# Nanobody mutations against an ankyrin repeat protein

The target was an ankyrin repeat protein from the Terrabacteria group.

Target sequence: MIDALLDAGADIEAPGAVIASGTPLDDAVAFGQWNAARRLVERGAQTKLWHDAALGLLDHLKESFIGSTVPTPDEITKAFWCACYGGQKSTAEYLLEHDADINWIGYDKLPPLDTARRSNDCELVEWLRSRGALSAGDLG

Starting nanobody, numbered sequentially along the chain: QVQLQESGGGLVQAGGSLRLSCVASGRPIYGFSVVWFRQAPGKERKFVAAIGVFGIRYAESVKGRFTISRDNAKNTVHLQMNSLKPEDTAVYYCHSDDDFKGADYWGKGTQVTVSS

Modelled complex:
Amino acid sequence: MIDALLDAGADIEAPGAVIASGTPLDDAVAFGQWNAARRLVERGAQTKLWHDAALGLLDHLKESFIGSTVPTPDEITKAFWCACYGGQKSTAEYLLEHDADINWIGYDKLPPLDTARRSNDCELVEWLRSRGALSAGDLG
Amino acid sequence: QVQLQESGGGLVQAGGSLRLSCVASGRPIYGFSVVWFRQAPGKERKFVAAIGVFGIRYAESVKGRFTISRDNAKNTVHLQMNSLKPEDTAVYYCHSDDDFKGADYWGKGTQVTVSS
């Protein structure tokens, strides 16, 4: 589906701010438009760590950890949150093994467990709980 | 089942203000994106503003005049429309989707009429 964000007129790499100067891929991932995001990547859009996490692109995500500059702890925790937001257990599991904060209260004041529930992926939610993830109510 | 309901439309003179609301039921609005569209008679439905988890986007024609916001406790998204112009006259719809399920949800719309 071509959603209203793409109809607002950005090419693949042009700035267009959801988050200050986001690309079309930034918008697609940030607004949960998974099919549009995957089409953009298929057509050559460059991905960031949090895109890879949210879209389940595990092999590409792993490449960020073998370069000369590795992700910071904050980047890892944000990407972990985005993996849960995207319903992607594979990338979430990898990032947790790299010390993501499983209970970081992230965007819209949601911890990873609460944003993962959007996907209705019972396996992801059960896995998160088994690893110590808590809802916002339990953290407060 | 998910339902969206708009309110707050009406007749207003140019330069005036209106505040639209979109109330969701059947699921929490937080964690999902909500988009406002508008459709003038005989025209295509056009993007106005969107609010998602990571931020907000406006059509260029409304930047600086319209403000979108979300009240998660009331499961409601608002569109504050200031400095209204006759060209803002349209039926305003709120929209949300669930790309995990491939589902689209639309409100029935609320009429906004701006007289000169």

All structures and binding effects described here were predicted by computation rather than measured.

## 1. F100->P

In the starting nanobody, CDR3 residue F100 rested against target W34, G86, R118 and S119. Proline left predicted binding about level, and the starting design was retained. P100 kept all of these contacts except R118. The binder shifted, losing two hydrogen bonds but forming one from its R27 to the target R117 backbone, so the changes may have offset each other.

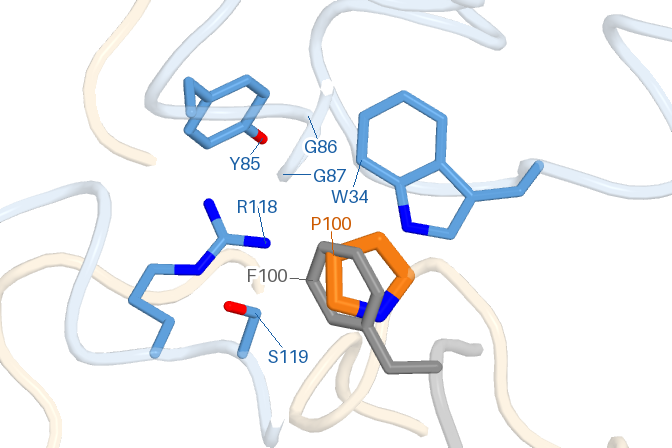
F100->P, with the old side chain in gray, the new in orange, and target residues including W34, G86, R118 and S119 in blue. Throughout, dashed lines are the polar contacts of just the one model drawn; a bond that most other predictions lack is treated as absent in the text.

## 2. F54->W

CDR2 residue F54 occupied a largely aromatic pocket formed by target I19, A30, W50, W81, C82, Y85 and Y107. Tryptophan brought neither a predicted gain nor a loss and was not kept. It touched the same residues apart from C82, suggesting that the pocket tolerated a larger ring without rewarding it.

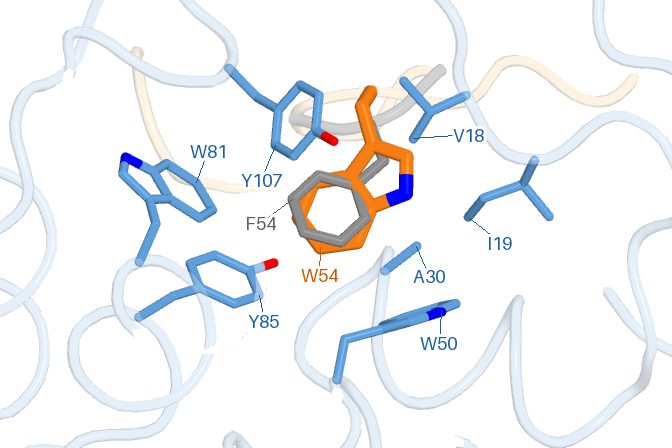
F54->W among target I19, A30, W50, W81, Y85 and Y107.

## 3. V53->R and G55->I

In CDR2, V53 lay against target W81, Y85 and Y107, while G55 only grazed target F31. Mutating both produced a predicted loss relative to the starting design. R53 exchanged target Y107 for L110, and I55 met target D27, A30 and F31. A charge among aromatic rings or a bulky nonpolar group beside target D27 could have been costly, but the effects were not separated.

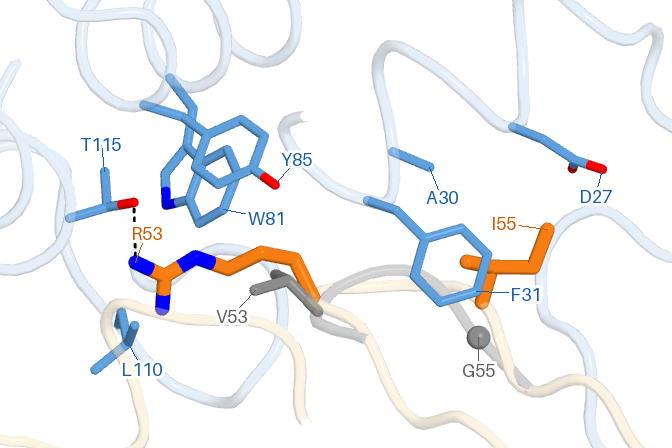
V53->R and G55->I with target D27, A30, F31, W81, Y85 and L110.

## 4. F54->M

Methionine replaced binder F54 in the pocket lined by target W50, W81, Y85 and Y107. The result was a predicted gain, making this the best design so far. M54 kept every pocket contact except target I19. Since no contacts were added, a flexible nonpolar chain may simply have fitted between the target's rings more comfortably than phenylalanine or tryptophan.

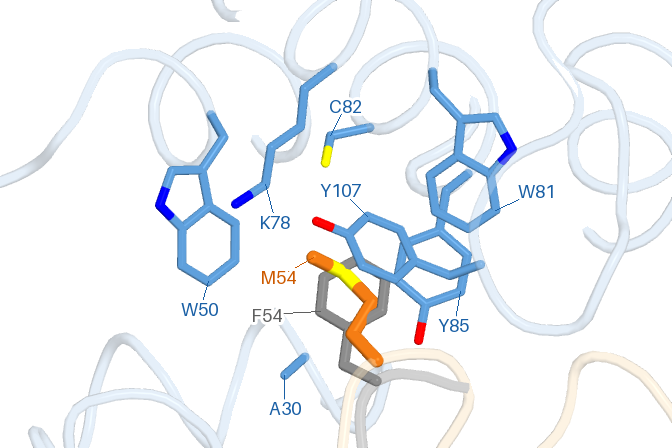
F54->M among target A30, W50, W81, C82, Y85 and Y107.

## 5. Y30->E and V53->A

CDR1 residue Y30 touched target L110, and CDR2 residue V53 touched target W81, Y85 and Y107. Together the mutations gave a large predicted gain and were carried forward with M54.

E30 still touched target L110, though close to the like charge of target D114, and A53 packed only against target Y85. The binder repositioned, bringing its F47, R57 and K63 against target A4, L5 and D11, respectively. A smaller residue at 53 may have allowed this broader footprint, but neither mutation was tested alone.

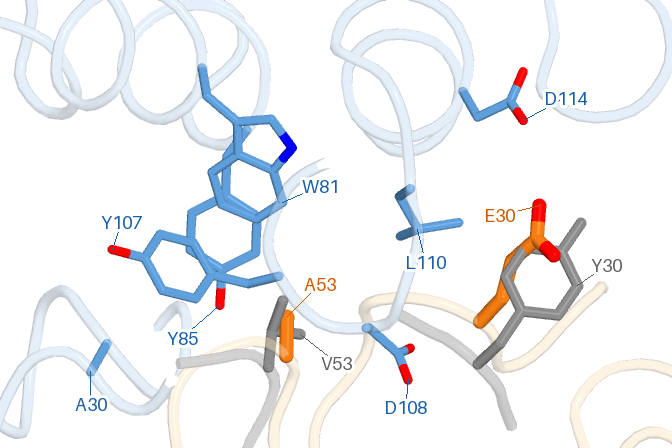
Y30->E and V53->A with target W81, Y85, Y107, L110 and D114.

## 6. F32->L, S33->N and V35->I

In CDR1, F32 lay against target R118, S33 and V35 touched target M1, and S33 also met target F31 and hydrogen-bonded to its backbone. The triple mutation caused a large predicted loss against the best design so far. N33 kept the hydrogen bond and I35 still reached target M1, but L32 had no stable target contact. Removing an aromatic face from the arginine was a plausible cause, though not an isolated one.

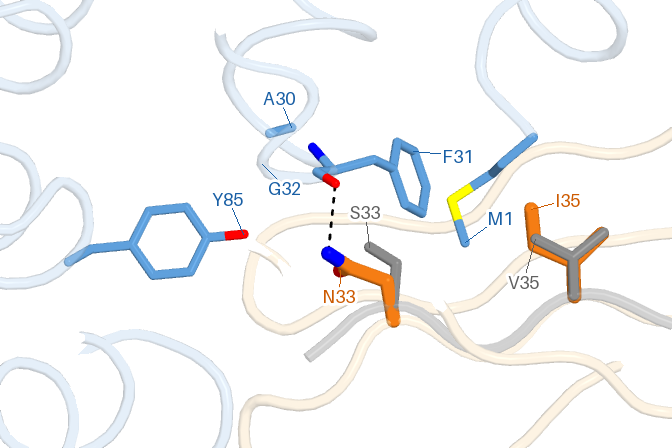
S33->N and V35->I with target M1, A30, F31 and G32.

## 7. V34->M, G55->A and D99->P

CDR1 residue V34 had no lasting target contact, and CDR2 residue G55 brushed target A17 and F31. In CDR3, D99 touched target Q33 and hydrogen-bonded to the backbone of target W34 and N35. This combination yielded a predicted gain and became the best design so far.

A55 settled against target I12 and F31, M34 made no stable target contact, and P99 gave up the hydrogen bonds. Binder E30 also no longer sat near target D114. The added methyl group at 55 or reduced charge repulsion may have helped, although no single mutation could be credited.

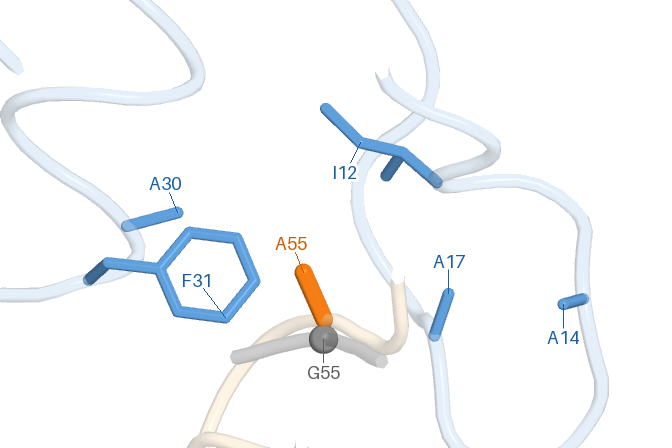
G55->A with target I12, A14, A17 and F31.

## 8. A53->V, M54->L and K101->E

Binder A53 lightly touched target W81, Y85, Y107 and D108, binder M54 filled the aromatic pocket, and CDR3 residue K101 skimmed target N120. A large predicted loss followed, and the mutations were dropped. L54 and E101 kept their predecessors' contacts, whereas V53 pressed more closely on its neighbors. The binder shifted and lost contacts with target L5, I12 and A14, consistent with bulk at 53 displacing it.

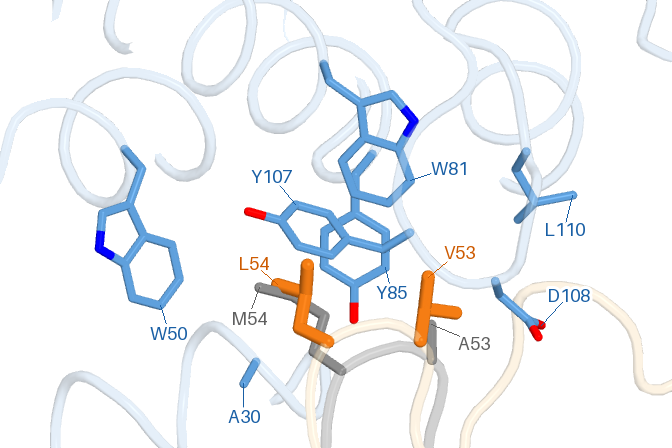
A53->V and M54->L with target W50, W81, Y85, Y107 and D108.

## 9. R57->K and D97->N

CDR2 residue R57 formed a salt bridge with target D27, hydrogen-bonded to the target G9 backbone and lay along target L5, A10 and F31. CDR3 residue D97 touched target M1 and hydrogen-bonded to target Q33. Predicted binding was essentially unchanged, and design 7 stayed in place. K57 retained only the salt bridge and the target F31 contact, and N97 only its hydrogen bond, suggesting that the surrounding contacts were dispensable.

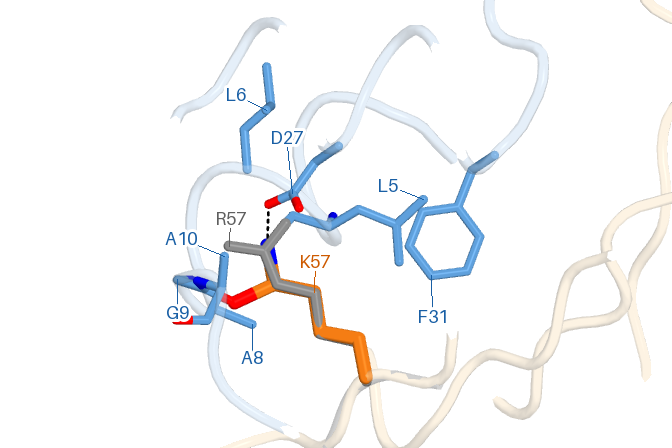
R57->K with target L5, G9, A10, D27 and F31.

## 10. P99->D and D104->E

In CDR3, P99 made glancing contact with target G32 and W34, and D104 had no consistent target partner. The pair made no appreciable predicted difference and was not adopted. The restored D99 met target Q33, W34 and N35, hydrogen-bonding to the last two. These bonds may only have repaid the cost of stripping water from the aspartate. Proline therefore seemed unlikely to explain the predicted gain in design 7.

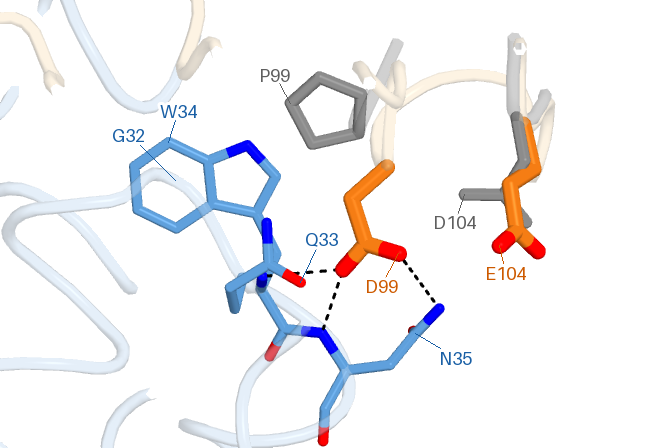
P99->D and D104->E with target G32, Q33, W34 and N35.

## 11. A55->I and F100->M

Binder A55 touched target I12 and F31, while binder F100 spanned target W34, G86, R118 and S119. Compared with the best design so far, the mutations led to a large predicted loss. I55 traded target I12 for A30, and M100 held only target S119. Either could have contributed: isoleucine at 55 had also accompanied the predicted loss in design 3, and the tolerated proline at 100 had preserved contacts that methionine lost.

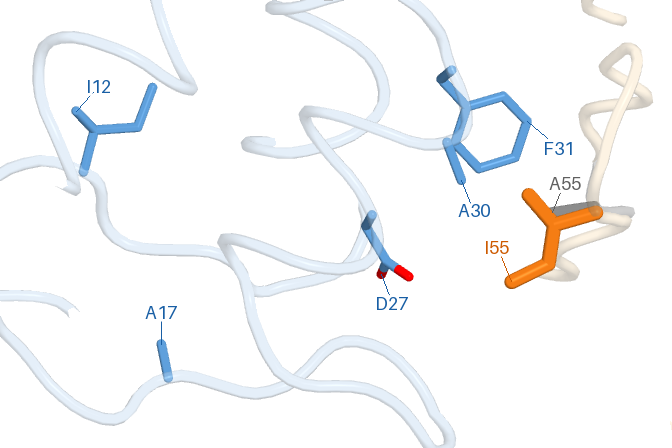
A55->I with target I12, D27, A30 and F31.

## 12. F32->Q

The ring of CDR1 residue F32 rested on target R118. Replacing it with glutamine resulted in a predicted loss, so phenylalanine stayed. Q32 hydrogen-bonded to that arginine, but the binder moved, its F47 leaving target A4 and A8 and its A55 leaving target I12. Together with design 6, this suggested that the arginine favored an aromatic partner, perhaps through a cation–π interaction.

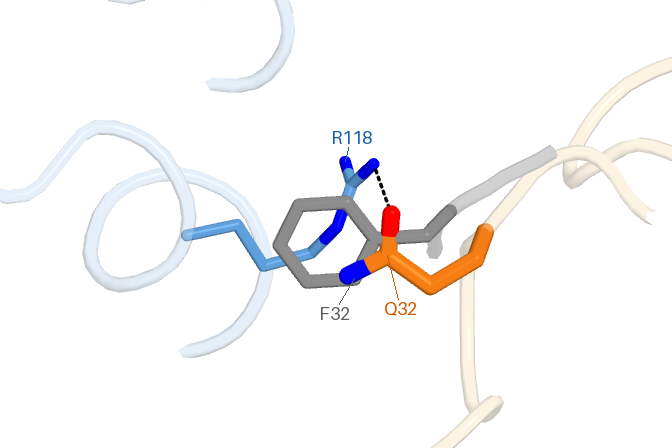
F32->Q beside target R118.

## 13. G31->E, M54->W and I56->G

The backbone of CDR1 residue G31 hydrogen-bonded to target D108. In CDR2, M54 sat in the aromatic pocket and I56 touched target A14. The predicted loss was large, and the design was discarded. It could not be placed reliably on the target, so contacts offered no explanation. Repulsion between binder E31 and target D108 was one possibility, particularly as tryptophan at 54 had been tolerated in the starting background.

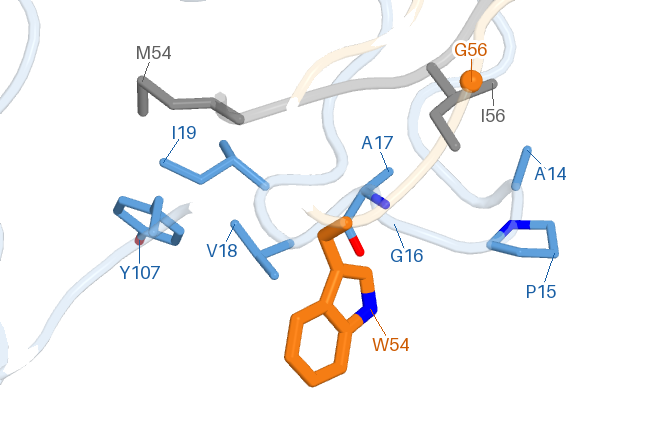
M54->W and I56->G, overlaid on the earlier design's pose, with target A14, A17, I19 and Y107.

## 14. M54->L

Binder M54 contacted target A30, W50, W81, Y85 and Y107. Leucine alone was predicted to be roughly neutral, and methionine was retained. L54 reached all of these except W50, so the pocket appeared to accept either aliphatic chain. This pointed to A53->V, K101->E or the combination of mutations as the source of the predicted loss in design 8.

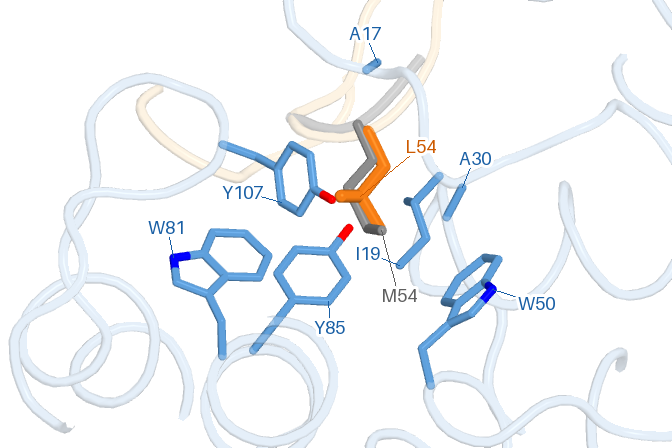
M54->L among target A30, W50, W81, Y85 and Y107.

## 15. I56->L

CDR2 residue I56 leaned on target A14. With leucine, predicted binding held about steady, and the mutation was not carried forward. L56 only brushed target F31, and binder A55 lost target I12, suggesting that neither the A14 nor the I12 contact was essential.

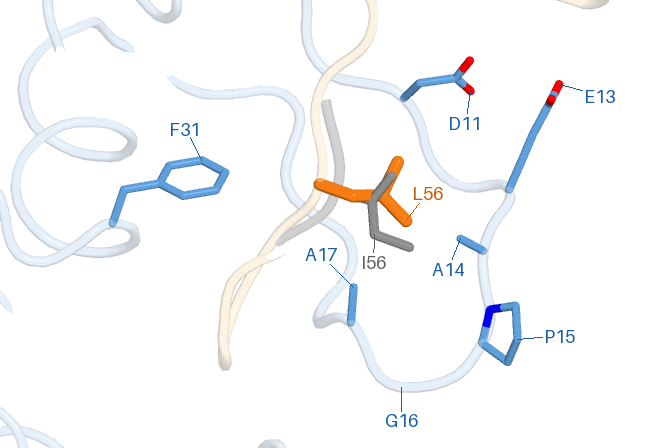
I56->L with target A14, P15, A17 and F31.

## Final design and the target's preferences

Design 7 was the best overall, with a large predicted gain over the start. It carried Y30->E, V34->M, V53->A, F54->M, G55->A and D99->P.

Final sequence: QVQLQESGGGLVQAGGSLRLSCVASGRPIEGFSMVWFRQAPGKERKFVAAIGAMAIRYAESVKGRFTISRDNAKNTVHLQMNSLKPEDTAVYYCHSDDPFKGADYWGKGTQVTVSS

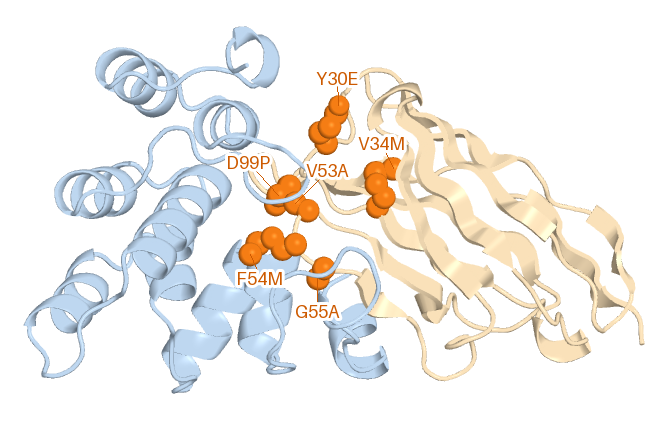
The final complex, with the target in pale blue, the binder in pale orange and side chains that differ from the start as orange spheres.

The predictions favored methionine or leucine at binder position 54, in the target's aromatic pocket, flanked by small residues at 53 and 55, although the support for those alanines came from combined mutations. They also favored an aromatic ring at 32 against target R118, and appeared to prefer a residue at 100 that reached target W34 and G86.

The modelled polar anchors were a positive charge at binder 57 facing target D27, binder G31, R70 and N72 around target D108, and hydrogen bonds from binder 33 and 97 to the target F31 backbone and Q33, respectively. Framework residue F47 extended the interface over target A4, L5 and A8.

The predictions disfavored removing the ring at 32, as well as combinations that placed bulk at 53 or 55 or glutamate at 31. Additional hydrogen bonds at 32 or 99 brought no predicted gain.